Reshaping a minibinder against an antibiotic biosynthesis monooxygenase

The surface covered by this binder spans a helical stretch, a loop and a neighbouring strand of an antibiotic biosynthesis monooxygenase from Micrococcales. It mixes hydrophobic side chains, such as leucine, isoleucine and methionine, with glutamates, glutamines and an arginine.

Target sequence: MADNKTTGENSSYMLHGRLRSTAGEGDTLASILSEQERSEPMPGCRLYLVARDPQDADAVWVTEVWDTEAAHCASLEIPAVQERIARAMPIIDREGMTQQELVAVAGIPSAP

The starting design was an 88-residue minibinder that met this surface with its first and fourth helices.

Starting sequence: GIELSPLQKAIYEFMRGFVEDYKKVLGENAQKLIDLLDKAAKEAESPIEFYEDFAEIAELIMKLAKSPNLYNYMKFVYNFAVFAKKSQ

A model of the two together, with the target as the first chain:
Amino acid sequence: MADNKTTGENSSYMLHGRLRSTAGEGDTLASILSEQERSEPMPGCRLYLVARDPQDADAVWVTEVWDTEAAHCASLEIPAVQERIARAMPIIDREGMTQQELVAVAGIPSAP
Amino acid sequence: GIELSPLQKAIYEFMRGFVEDYKKVLGENAQKLIDLLDKAAKEAESPIEFYEDFAEIAELIMKLAKSPNLYNYMKFVYNFAVFAKKSQ
């Protein structure tokens, strides 16, 4: 089999985290983050999944898979991404945030 | 100083609120960090200077982080400031 990748060049960078809104703003936070679905695909992004927590109306879970960490970092230069972050930050409960950096090894979606 | 953009104001207020929320973890460093944030926000003379200063402050908080969650959160803010600077 021809080797189409080398170590490190094809690692899939995964973020899995929970944001909590300030009380009563869970719908608003989820709506802001869901705007990514209607935006242009971000280069290198394989998955941007936004989920609600049935046990916590103010919690919004986000799972992201990227070709590389560098691709994720580069997305932070995109004006639409920056604008969504600017609207989300004021309604985030900072003590309720968690995030894990992971390496995706199987089940990775195709790039859009 | 400059008039902060909506994004810059969001970053400033978010980081300032973060330091306030985590005062018990940050101890006496909390007030020093607040003072640095306030000074940087007031005295920045360009968007590039703003993001450079805020990246440095985020990095300081990362060094003080005593939990993976605090560290990872500040790493995101650090990267955001660095990459927002590049879009200037």
């Amino acid at each position: 089999m021809a080797d189409n990748k080398t170590t490190g060049e094809n690692s899939s960078y995964m973020l899995h985290g929970r944001l909590r809104s300030t009380a009563g703003e869970g719908d608003t936070l989820a709506s802001i983050l869901s705007e990514q679905e209607r935006s242009e695909p971000m280069p290198g992004c394989r998955l941007y999944l936004v989920a609600r927590d049935p046990q916590d109306a103010d919690a919004v879970w986000v799972t992201e898979v990227w070709d590389t960490e560098a691709a994720h970092c580069a997305s932070l230069e995109i004006p639409a991404v920056q604008e969504r972050i600017a609207r989300a930050m004021p309604i985030i409960d900072r003590e309720g945030m968690t995030q894990q950096e992971l390496v995706a090894v199987a089940g990775i979606p195709s790039a859009p | 100083g400059i008039e902060l953009s909506p994004l810059q104001k969001a970053i400033y207020e978010f980081m300032r609120g973060f330091v306030e929320d985590y005062k018990k973890v940050l101890g006496e460093n909390a007030q020093k960090l607040i003072d640095l944030l306030d000074k940087a926000a007031k005295e920045a003379e360009s968007p590039i200077e703003f993001y450079e200063d805020f990246a440095e402050i985020a990095e300081l908080i990362m060094k003080l982080a005593k939990s993976p969650n605090l560290y990872n959160y500040m790493k995101f803010v650090y990267n955001f400031a660095v990459f927002a600077k590049k879009s200037q």

Every structure and outcome here came from computational prediction, and none was confirmed by experiment. Each variant made one substitution in the working design, meaning the best binder up to that point, and was compared with it.

1. The first variant changed F to Y at position 14, in helix 1, where the phenylalanine lay against target M89 and R94. Predicted affinity decreased relative to the starting design. The tyrosine kept both contacts and also reached target M97, but its hydroxyl may have been costly to bury near two methionines.

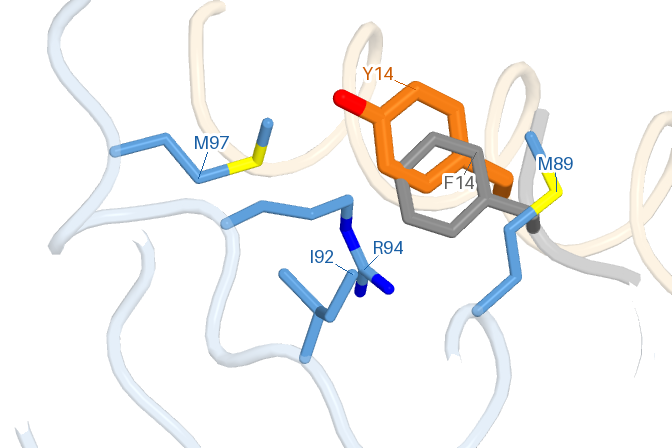
F to Y at position 14, with the old side chain in gray, the new one in orange and target M89, I92, R94 and M97 in blue. The close-ups each come from a single predicted structure, whose polar contacts are dashed; the description keeps to bonds found in a majority of the models.

2. In helix 4, F to Y at position 80 altered a ring nestled among target L76, Q82, I85 and M89. With this substitution, modelled affinity fell. The tyrosine lost M89, and the binder's S87 lost its hydrogen bond to target Q82. A longer, more polar ring probably fitted this largely hydrophobic patch poorly.

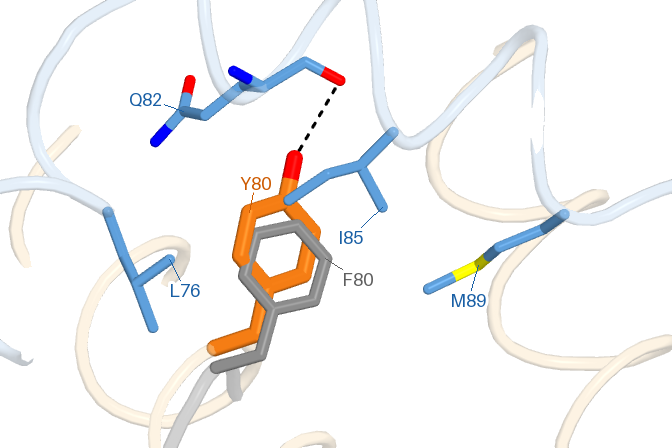
F to Y at position 80, with target L76, Q82, I85 and M89.

3. Y to I at position 73, in helix 4, replaced a tyrosine resting on target M97. The calculations indicated that this strongly favored complex formation, and the variant became the working design. Isoleucine still touched M97, while the backbone of binder G17 gained a hydrogen bond to target R94 and binder N72 settled against target Q99. A compact hydrophobic side chain may have let its neighbours seat more closely.

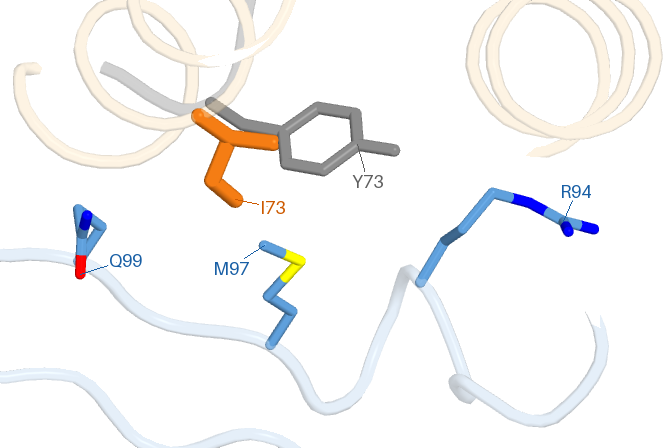
Y to I at position 73, with target R94, M97 and Q99.

4. A to L at position 84, in helix 4, enlarged a residue that only grazed target L76 and Q82. Computed affinity decreased against the working design. Leucine leaned on Q82, but the binder's L7 lost that same residue and its A10 lost target A86, suggesting that the added bulk displaced helix 1.

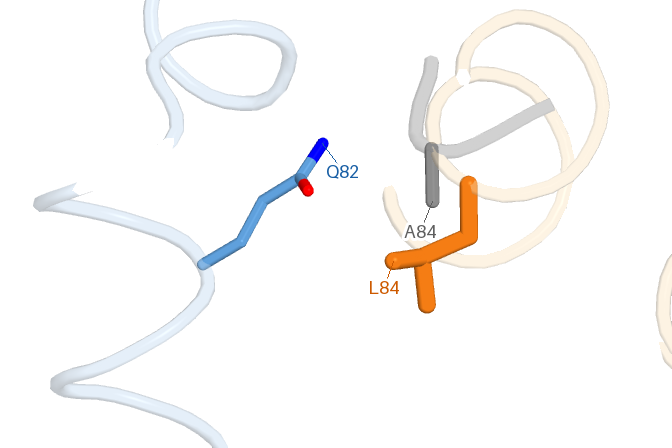
A to L at position 84, with target Q82.

5. F to I at position 18, in helix 1, removed a ring that by now just brushed target R94. With this change, predicted affinity fell. Isoleucine made fuller contact with R94, but binder Y22 lost its hydrogen bond to the R94 backbone and binder F76 left target I85. The ring may have helped position those neighbours.

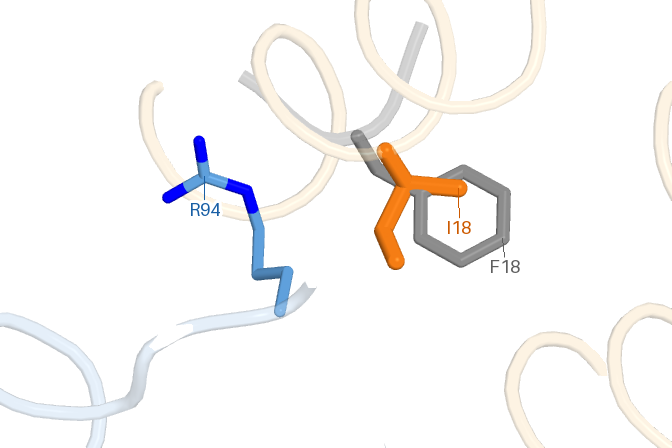
F to I at position 18, with target R94.

6. D to F at position 21, in helix 1, replaced an aspartate that formed a salt bridge with target R94 while sitting near the like charge of target E95. In the calculations, this disfavored complex formation. Phenylalanine touched both residues, but the salt bridge disappeared, as did the hydrogen bonds from binder G17 and Y22 to R94. Pairing with the arginine apparently mattered more than avoiding the glutamate.

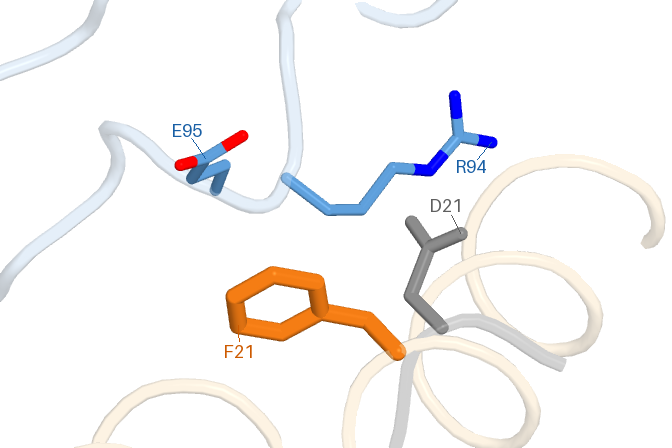
D to F at position 21, with target R94 and E95.

7. A to Y at position 10, in helix 1, put a ring where alanine had tucked against target A86 and M89. Predicted affinity decreased sharply. Tyrosine kept M89 and traded A86 for target P90, while binder L7 lost target Q82. There was probably too little room for it where the helix approached the target.

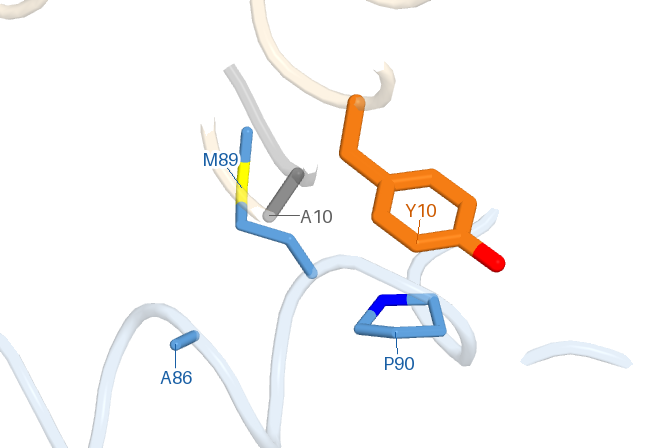
A to Y at position 10, with target A86, M89 and P90.

8. F to I at position 83, in helix 4, exchanged a ring that spread across target C73, A74, L76 and E77. With isoleucine there, modelled affinity fell steeply. Only L76 and E77 stayed in reach, and binder L7 and A10 also lost contacts. The shorter, branched side chain seemingly could not cover the area of a flat ring.

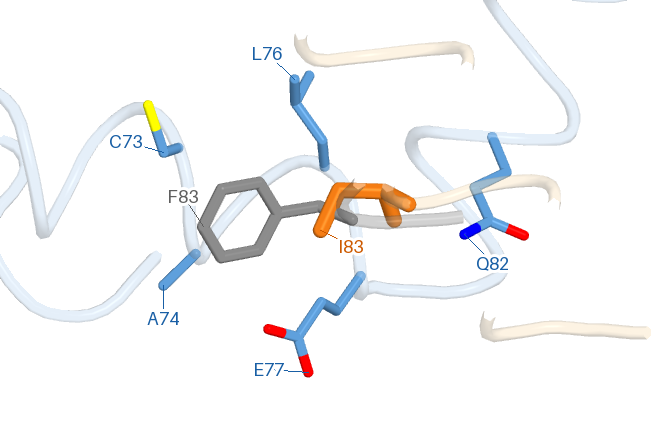
F to I at position 83, with target C73, A74, L76, E77 and Q82.

9. A to Q at position 84 again replaced the alanine lying at the edge of target L76 and Q82. The calculations indicated that this strongly disfavored complex formation. Glutamine formed a hydrogen bond with Q82, yet binder L7 and A10 lost the same contacts as with leucine. Together, the two variants suggested that this position had little space to spare.

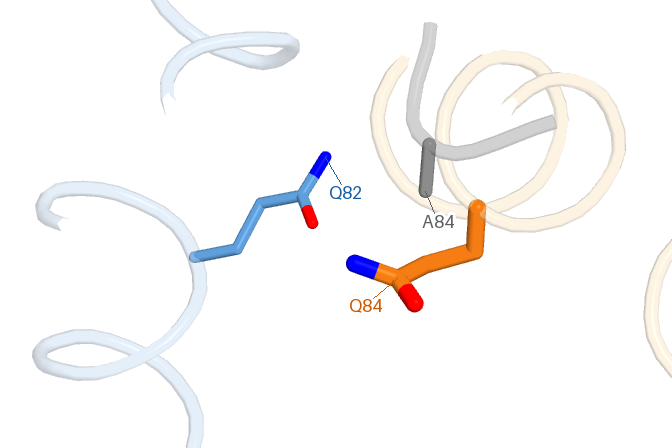
A to Q at position 84, with target Q82.

10. F to Y at position 76, in helix 4, added a hydroxyl to a ring touching target L76 and I85. Predicted affinity was about maintained, and the working design kept its phenylalanine. Tyrosine held on to I85 and swapped L76 for target H72, plausibly an even trade.

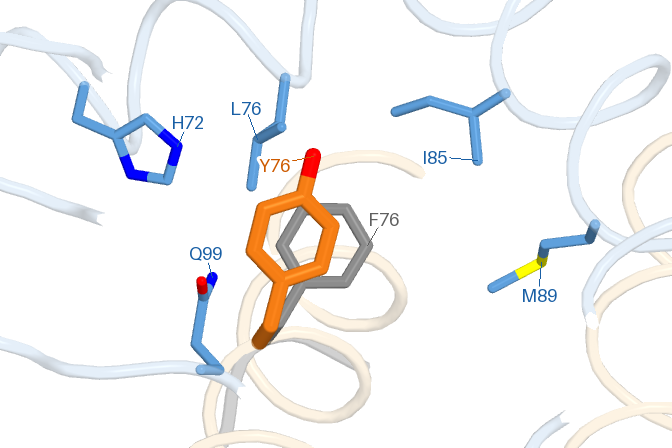
F to Y at position 76, with target H72, L76, I85, M89 and Q99.

11. F to L at position 80 replaced the ring set among target L76, Q82, I85 and M89. With leucine, computed affinity rose, and the substitution was carried forward. The new side chain touched only L76 and I85, while binder S87 gained contact with target E77. Given the earlier tyrosine result, a smaller apolar residue probably let the end of helix 4 sit more comfortably.

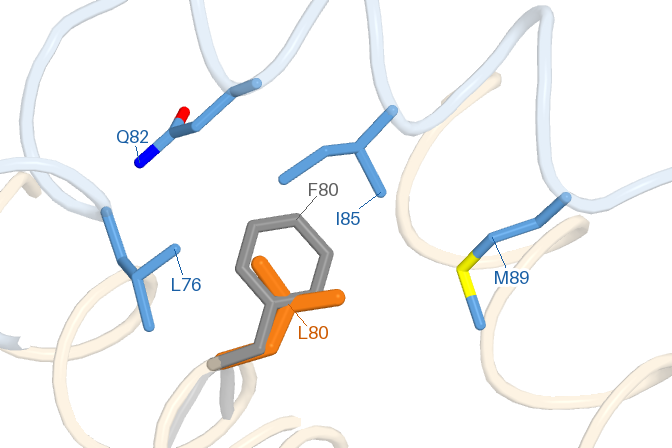
F to L at position 80, with target L76, Q82, I85 and M89.

12. G to F at position 17, in helix 1, added a side chain where the glycine backbone had made a hydrogen bond to target R94. The substitution was calculated to disfavor complex formation. The ring lay against target R94 and E95, but that hydrogen bond and the salt bridge from binder D21 were both gone. It likely crowded the arginine away from its polar partners.

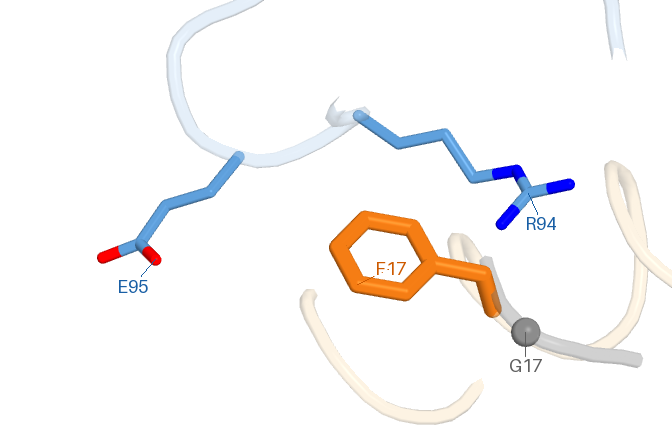
G to F at position 17, with target R94 and E95.

13. K to A at position 85, in helix 4, trimmed a lysine with no lasting contact with the target. Modelled affinity was essentially maintained, and the change was not kept. Alanine made no stable contact either, which probably explains the indifference, although binder K75 picked up some packing against target E101.

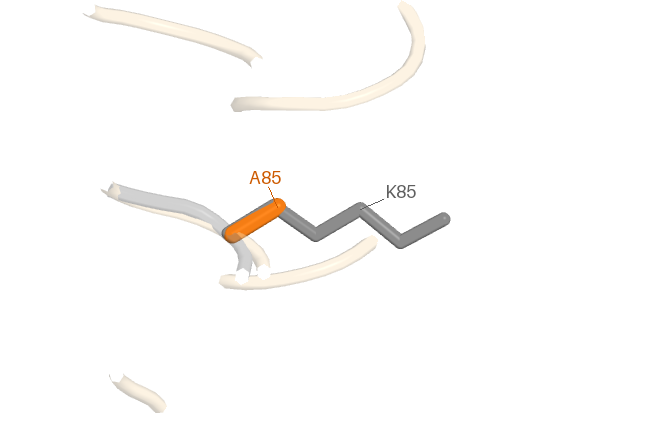
K to A at position 85, with no target residue near enough to draw.

14. N to S at position 79, in helix 4, shortened a residue that rested on target C73. With serine, predicted affinity stayed about where it was, and the asparagine remained. Serine only skimmed target C73 and L76, and binder F76 shifted from target I85 to H72. The original contact seemed to contribute little.

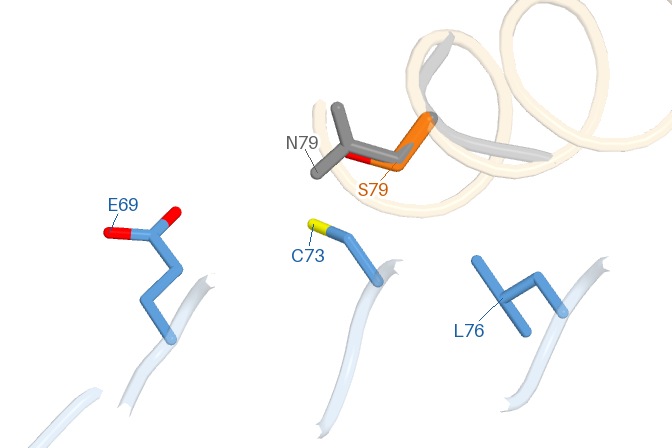
N to S at position 79, with target E69, C73 and L76.

15. S to N at position 87, at the end of helix 4, changed a serine that touched target E77 and shared a hydrogen bond with target Q82. The calculations indicated a roughly neutral effect on complex formation, so serine stayed. Asparagine kept the Q82 bond and added one to the E77 backbone, which may merely have replaced a bond to water.

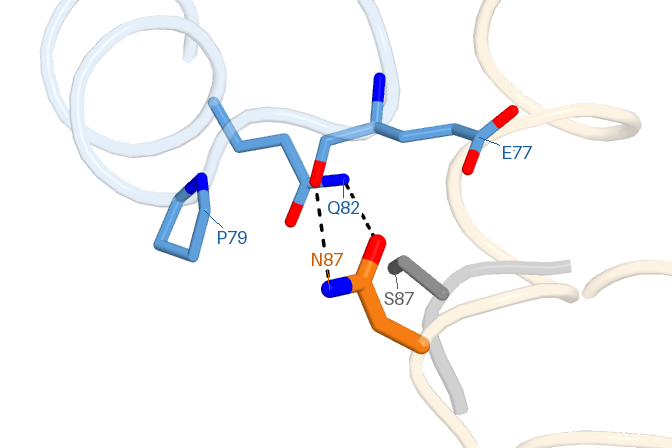
S to N at position 87, with target E77, P79 and Q82.

16. K to R at position 86, in helix 4, swapped a lysine lying against target E77 for another positive residue. Computed affinity was roughly maintained, and the working design was unchanged. Arginine added a salt bridge to E77, but such pairs often yield little when exposed to water, which may have been the case here.

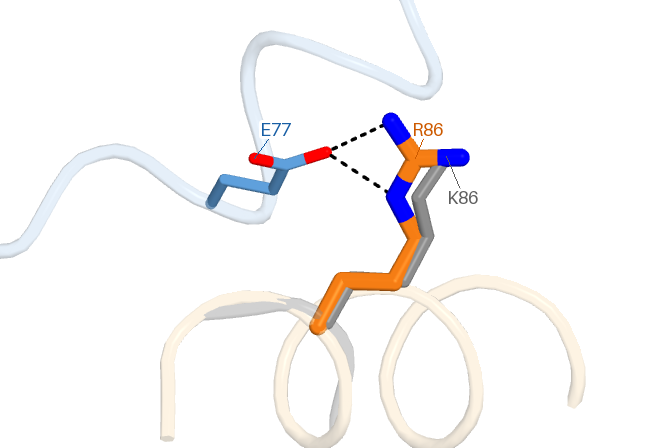
K to R at position 86, with target E77.

17. N to K at position 79 put a long, charged side chain in place of the asparagine on target C73. With lysine, predicted affinity held about level, and the substitution was not adopted. Lysine kept C73 and gained hydrogen bonds to target Y13 and H72, plus a salt bridge to target E69. The cost of immobilising it and stripping away its water may have cancelled those gains.

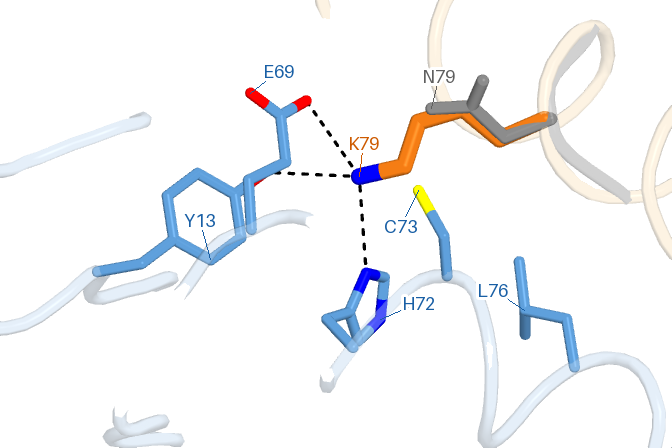
N to K at position 79, with target Y13, E69, H72, C73 and L76.

The best design overall carried Y to I at position 73 and F to L at position 80. It was predicted to bind far better than the start, and its interface was modelled with confidence.

Final sequence: GIELSPLQKAIYEFMRGFVEDYKKVLGENAQKLIDLLDKAAKEAESPIEFYEDFAEIAELIMKLAKSPNLYNIMKFVYNLAVFAKKSQ

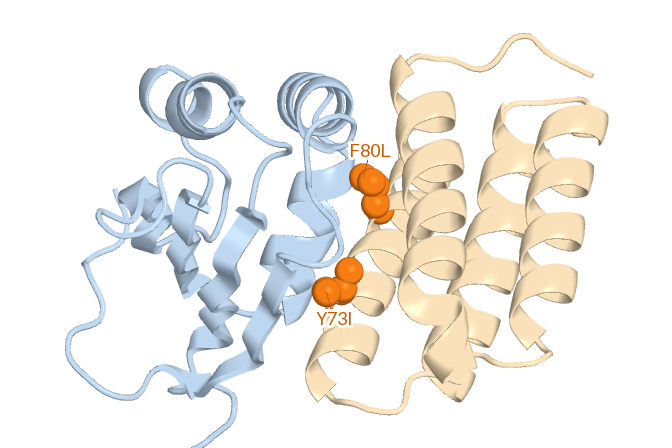
The final complex, with the target in pale blue, the binder in pale orange and the side chains that differ from the start as orange spheres.

Against this target, the predictions favor hydrophobic side chains of well-matched size along helix 4: isoleucine at binder position 73 on target M97, leucine at 80 on target L76 and I85, and phenylalanine at 83 across target C73, A74, L76 and E77. On helix 1, they favor phenylalanine at positions 14 and 18, and an intact polar network from binder G17, D21 and Y22 to target R94.

Binder positions 76, 79, 85, 86 and 87 tolerated the substitutions tried, and extra polar contacts there brought no clear predicted gain. The changes to avoid, by these predictions, are adding bulk at positions 10, 17 or 84, placing tyrosine at 14, 73 or 80, and giving up the salt bridge to target R94 for more packing.